Interviewer: What is the target?

Designer: It is 1,4-dihydroxy-2-naphthoyl-CoA hydrolase from Phycisphaerae. Our nanobody sits against its strands and an adjoining loop. All structures and binding effects here are computed, not measured.

Interviewer: The target sequence is MPNTELHRISGSLRLGRTDAAGVLYFASAFELAHEAIESYFDSCGCGLKTLLKSGPYLPIVHAEADFKSPLRTGEIFFTAIETLECSARSIAISLRLVTPNDQTIATVKIVHACIDPATGKAIDIPLSLRSRISKAK

The starting nanobody is QVQLQESGGGLVQAGGSLRLSCAASGSISSKYTWTWYRQAPGKQREWVATMRSKGKASYASSVEGRFTLSRDNAKNTVYLQMNSLKPEDTAVYYCNLANKRDLYWGQGTQVTVSS

Modelled complex:
Amino acid sequence: MPNTELHRISGSLRLGRTDAAGVLYFASAFELAHEAIESYFDSCGCGLKTLLKSGPYLPIVHAEADFKSPLRTGEIFFTAIETLECSARSIAISLRLVTPNDQTIATVKIVHACIDPATGKAIDIPLSLRSRISKAK
Amino acid sequence: QVQLQESGGGLVQAGGSLRLSCAASGSISSKYTWTWYRQAPGKQREWVATMRSKGKASYASSVEGRFTLSRDNAKNTVYLQMNSLKPEDTAVYYCNLANKRDLYWGQGTQVTVSS
Repeated sequence: MPNTELHRISGSLRLGRTDAAGVLYFASAFELAHEAIESYFDSCGCGLKTLLKSGPYLPIVHAEADFKSPLRTGEIFFTAIETLECSARSIAISLRLVTPNDQTIATVKIVHACIDPATGKAIDIPLSLRSRISKAK
Repeated sequence: QVQLQESGGGLVQAGGSLRLSCAASGSISSKYTWTWYRQAPGKQREWVATMRSKGKASYASSVEGRFTLSRDNAKNTVYLQMNSLKPEDTAVYYCNLANKRDLYWGQGTQVTVSS
């Protein structure tokens, strides 16, 4: 079957990421999405330490989410990266928080800009970085 | 309680194939997600492939096109067919089974790919 995702990590919803009703706090969806993005970049050999040493800055310039169903304290879930699309100077990542029975908890989109740390200006995504993260066919 | 048993690991030359199996004993439902991970010495555990509860498979980019998941529901078993193996695929492969409340791990099976 065709691959519909690039990466996933598992987790259990910690109390500190819930609201007063014991369900996933809306802002925590972005923290969970970021954890999956960091994990993916690590698996590609371009994790945060590598990027800070010799790579571009990748600040987040856009984040959005849609919430489909609740996730409760202690429940097991996955954060899946479905797509990663590179433009010349940006990386758009679409993610889904899902239960193990494949019910969507939330969808998240994160867009990174690509910035030269020396000048502070937008630059093209370096070829080496693009080739490592753009394994989605 | 569910117990997972991986099998099918071994030593194989580069370019070769292996089929890993992960069999679940005990009562499981179709709502479980099966996941393969691998871990090479000195490296972080790496996601390899997931068989989602509704039957769709997804793969890490490093293995897509070479590895294929399949499931035998009658045997409560998931298979990972690994073709065109590379030395970089050398690792202990772990099977994982999850629903919303429970997460089970197998003991792992060693895959060694020689050049």

Numbering is sequential along each chain, and each step mutates the nanobody's best version so far, the parent sequence. First is T35S/L103W. Thr35 in CDR1 grazes target Phe78, and Leu103 in CDR3 grazes target Ile76. I can only afford predicted improvements. Does this qualify?

Designer: It doesn't; predicted binding drops sharply, with no reliable pose. Such faint contacts don't explain it, and either mutation could be responsible.

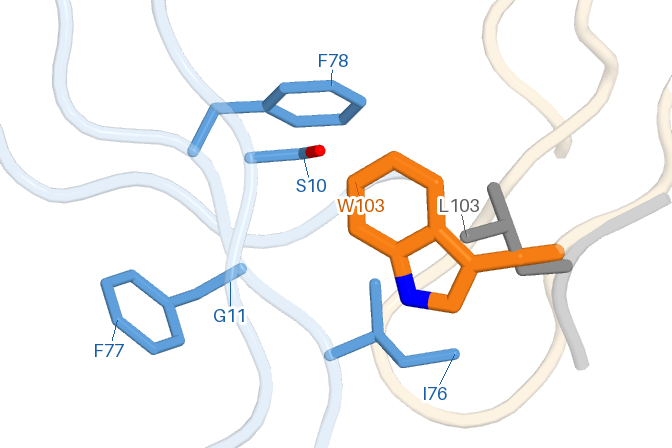
L103W overlaid on the parent's pose near target Ile76 and Phe78, with the old side chain gray, the new one orange and target residues blue. Each close-up shows one of several predicted models, with close polar atoms joined by dashes; the description keeps to bonds found in a majority of the models.

Interviewer: In CDR2, Arg52 packs against target Asp102 but lies near the like-charged target Arg8. Ala98 in CDR3 touches target Pro100. Does R52Y/A98M weaken or strengthen the association?

Designer: It strengthens it in the model, and becomes the parent. Tyr52 hydrogen-bonds to target Arg8 and packs against Pro100, Asn101 and Asp102, while Met98 reaches target Phe78 as well as Pro100. Relieved repulsion and added hydrophobic contact may both help; this step can't separate them.

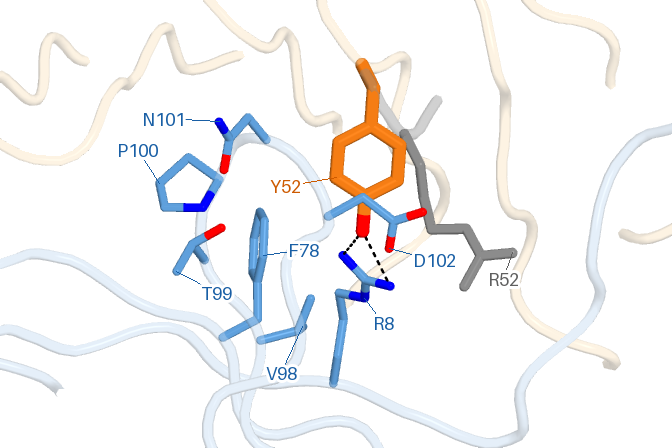
R52Y beside target Arg8, Pro100, Asn101 and Asp102.

Interviewer: Lys56 in CDR2 touches target Asn3 and salt-bridges target Asp102, though target Arg96 is close. Ser58 brushes target Asn3, Glu5 and Arg8. Is K56D/S58D an upgrade?

Designer: No, a large predicted downgrade, without a dependable pose. The pair removes a salt bridge and probably puts negative charges near target Asp102 and Glu5.

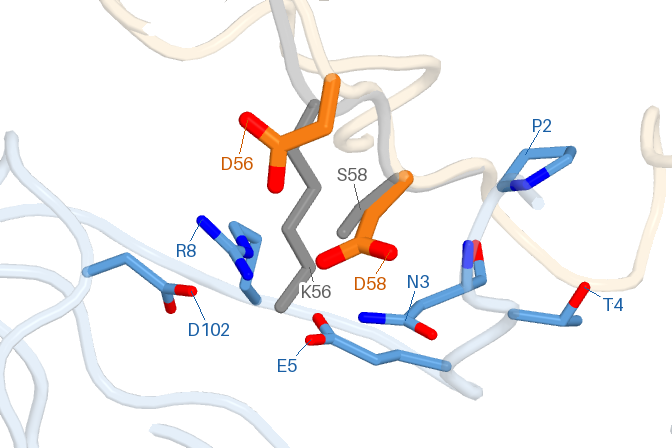
K56D/S58D overlaid on the parent's pose near target Asn3, Glu5 and Asp102.

Interviewer: Thr50 in CDR2 rests against target Phe78. Does T50N improve or worsen binding?

Designer: It improves predicted binding, so we keep it. Asn50 trades that contact for a hydrogen bond to target Arg8. Its amide oxygen is plausibly a good partner for arginine's hydrogen-bond donors.

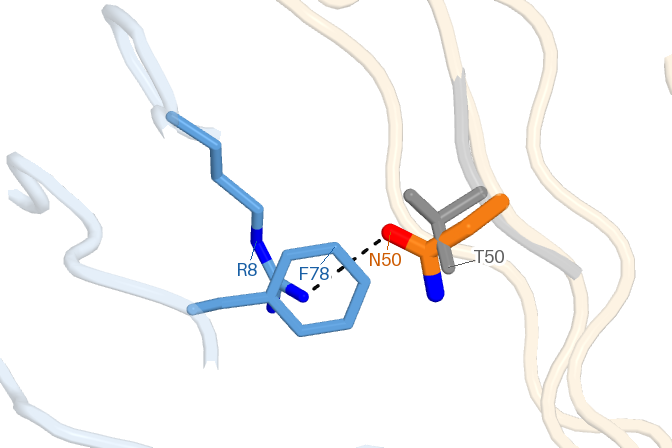
T50N with target Arg8 and Phe78.

Interviewer: Thr33 in CDR1 packs against target Pro100 and hydrogen-bonds to its backbone. Which binds more tightly, T33N or the parent?

Designer: Neither; they look equivalent in the prediction, and Thr33 stays. Asn33 keeps both interactions and adds contact with target Phe78. Either small polar residue apparently does the job.

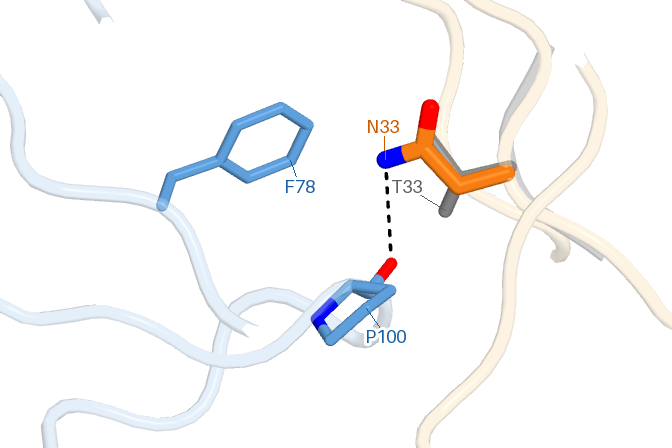
T33N with target Phe78 and Pro100.

Interviewer: Lys100 in CDR3 salt-bridges target Glu75, packs against it and Thr99, and pairs backbones with target Ile76. Does K100V make the cut?

Designer: It doesn't; expected binding falls steeply, and no convincing pose emerges. Short, uncharged valine cannot form the salt bridge, which likely helps anchor this loop.

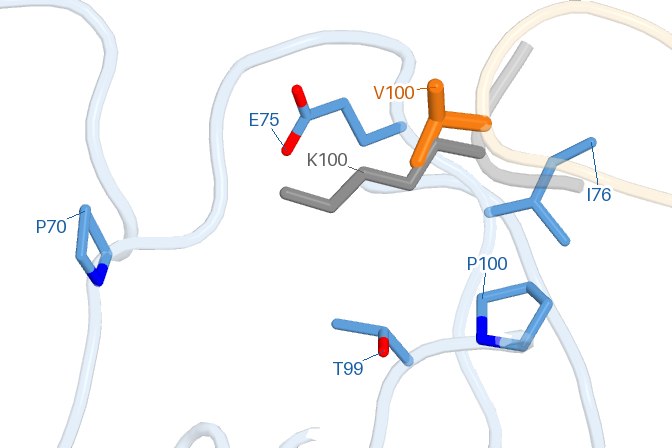
K100V overlaid on the parent's pose near target Glu75, Ile76 and Thr99.

Interviewer: Tyr52 now hydrogen-bonds to target Arg8 and Asp102 and lies against the Pro100 loop. The nanobody's own Asp102, in CDR3, skims target Ile76. Does Y52T/D102I weaken or strengthen the association?

Designer: The model says it weakens it greatly, leaving the pose uncertain. Threonine is probably too short to replace tyrosine's contacts, though D102I may share the blame.

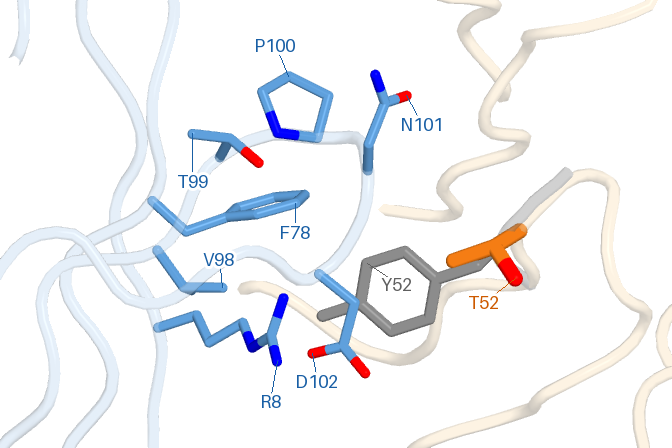
Y52T overlaid on the parent's pose near target Arg8, Pro100 and Asp102.

Interviewer: Back to Leu103, at the edge of target Ile76. Is L103Y alone an upgrade?

Designer: No, a major computed downgrade, with no trustworthy pose. Leucine's slight contact doesn't explain that; it may instead support the shape of CDR3.

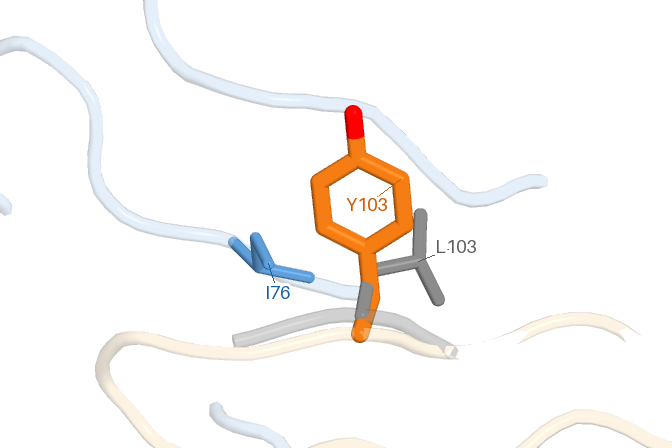
L103Y overlaid on the parent's pose beside target Ile76.

Interviewer: K100R/L103G changes both the lysine paired with target Glu75 and that leucine near target Ile76. Does it improve or worsen binding?

Designer: It worsens predicted binding severely, and the placement is unresolved. Arginine keeps the charge but changes the geometry, while glycine may loosen the loop. Either could be the cause.

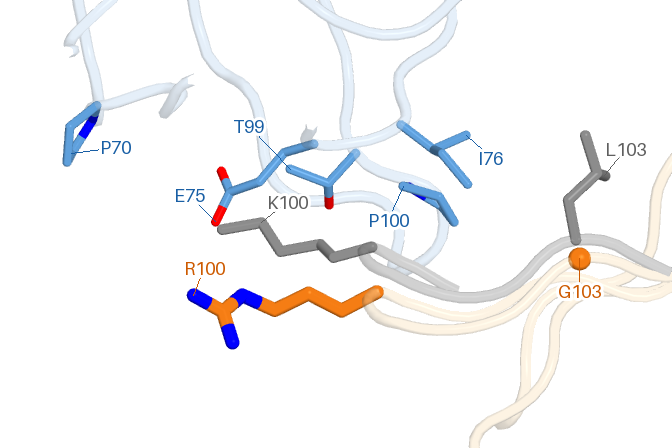
K100R/L103G overlaid on the parent's pose near target Glu75 and Ile76.

Interviewer: Arg101 in CDR3 has only a glancing contact with target Ile76. Which binds more tightly, R101F or the parent?

Designer: The parent is predicted to, by far. The variant has no reliable pose, and the contacts offer no clear reason.

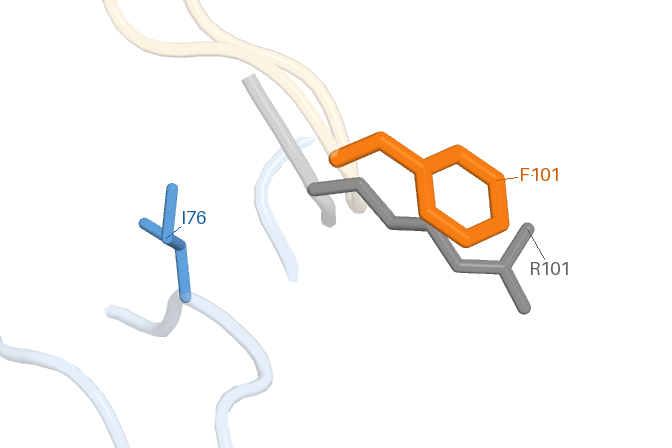
R101F overlaid on the parent's pose beside target Ile76.

Interviewer: Ser58 still just brushes target Asn3, Glu5 and Arg8. Is S58T worth paying for?

Designer: It is; predicted binding goes up, making this the parent. Thr58 packs against target Asn3 and Glu5, although the nanobody's Thr33 loses its packing on target Pro100. The extra methyl probably fills a small gap, and threonine's branching suits a strand.

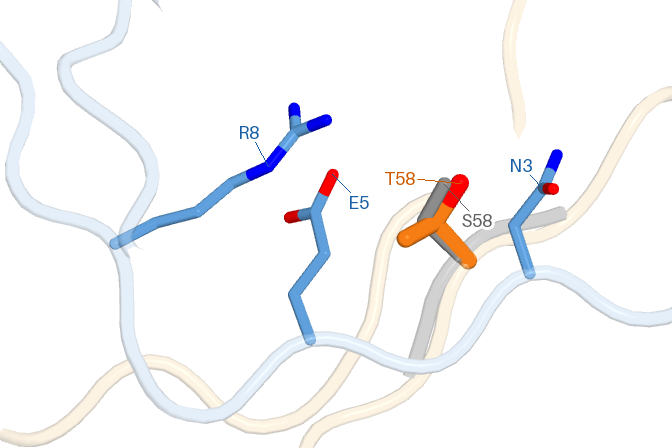
S58T with target Asn3, Glu5 and Arg8.

Interviewer: Ala57 in CDR2 grazes target Asn3, and Met98 covers target Phe78 and Pro100. Does A57L/M98A weaken or strengthen the association?

Designer: It weakens it markedly in the model. Leu57 only skims target Pro2 and Asn3, Ala98 no longer packs against target Phe78, and Tyr52 loses its hydrogen bond to target Asp102. That suggests methionine's reach matters, but A57L could also contribute.

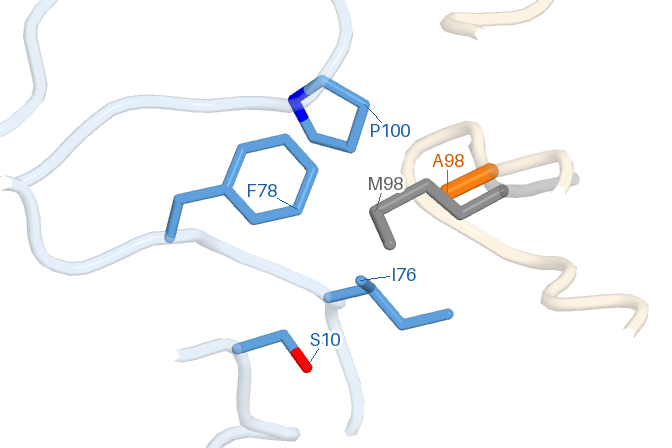
M98A with target Phe78 and Pro100.

Interviewer: Tyr59 in CDR2 makes backbone hydrogen bonds with target Asn3 and Glu5. Is Y59M an upgrade?

Designer: No, more of a predicted sidegrade, so Tyr59 stays. Met59 retains those bonds and touches target Pro2. The main chain seems to do the work here.

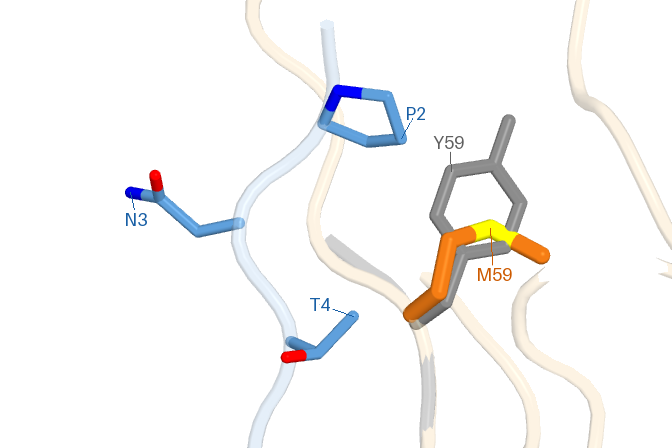
Y59M with target Pro2, Asn3 and Thr4.

Interviewer: At that same backbone pairing, does Y59R improve or worsen binding?

Designer: Neither; the prediction looks neutral, and the parent stands. Arg59 also keeps the bonds to target Asn3 and Glu5, again suggesting that the side chain matters little.

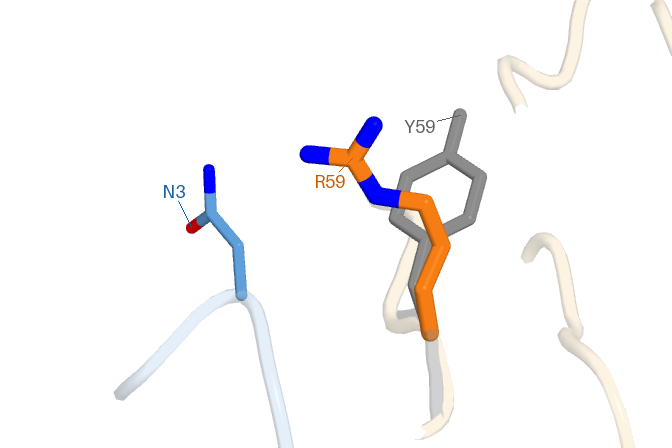
Y59R beside target Asn3.

Interviewer: Y52R restores the original residue where tyrosine links target Arg8 and Asp102. Which binds more tightly, this variant or the parent?

Designer: The parent, by a wide computed margin; the variant has no dependable pose. Arginine likely repels target Arg8 again, and the ring's packing is gone. This isolates Tyr52 as important in the present background.

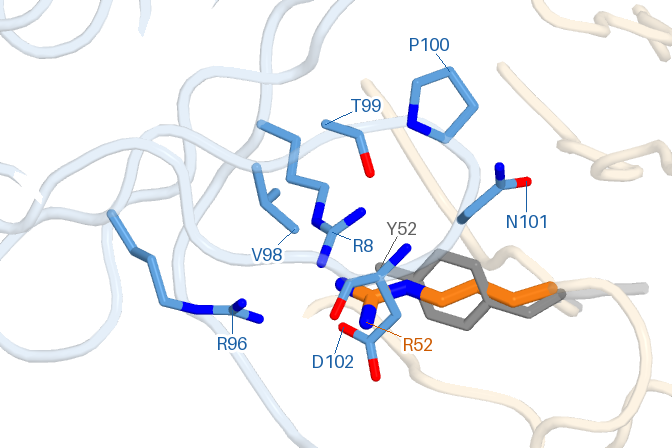
Y52R overlaid on the parent's pose near target Arg8, Pro100 and Asp102.

Interviewer: Which design is best overall?

Designer: The one carrying T50N/R52Y/S58T/A98M. It is predicted to bind far better than the start, with a confidently modelled interface. Its sequence is QVQLQESGGGLVQAGGSLRLSCAASGSISSKYTWTWYRQAPGKQREWVANMYSKGKATYASSVEGRFTLSRDNAKNTVYLQMNSLKPEDTAVYYCNLMNKRDLYWGQGTQVTVSS

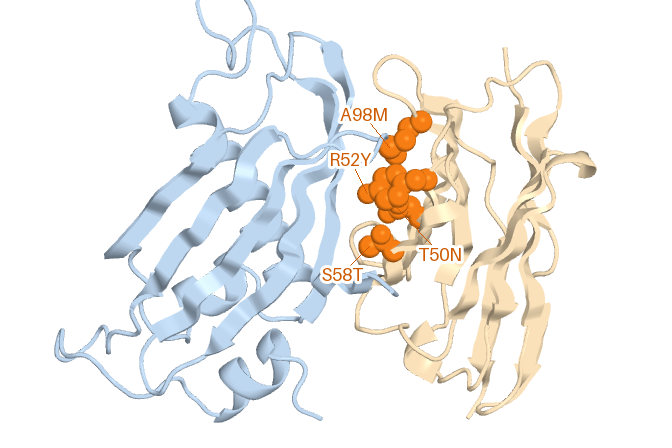
The final complex, with the target pale blue, the nanobody pale orange and side chains differing from the start as orange spheres.

Interviewer: What does this target want from a binder?

Designer: The predictions favor neutral hydrogen-bonding partners for target Arg8: Asn50, and Tyr52, whose ring also lies against the Pro100 loop. They favor threonine at 58 against target Asn3 and Glu5, and a small polar residue at 33 for the backbone of target Pro100. Lys100 should stay paired with target Glu75. Met98 over target Phe78 and Pro100, and Lys56 facing target Asp102, also look useful, though neither is changed alone. Position 59 contributes backbone bonds and tolerates varied side chains.

The predictions disfavor arginine at 52, valine at 100, paired acids at 56 and 58, and aromatic replacements at 101 or 103, even though the original residues at those two CDR3 positions hardly contact the target.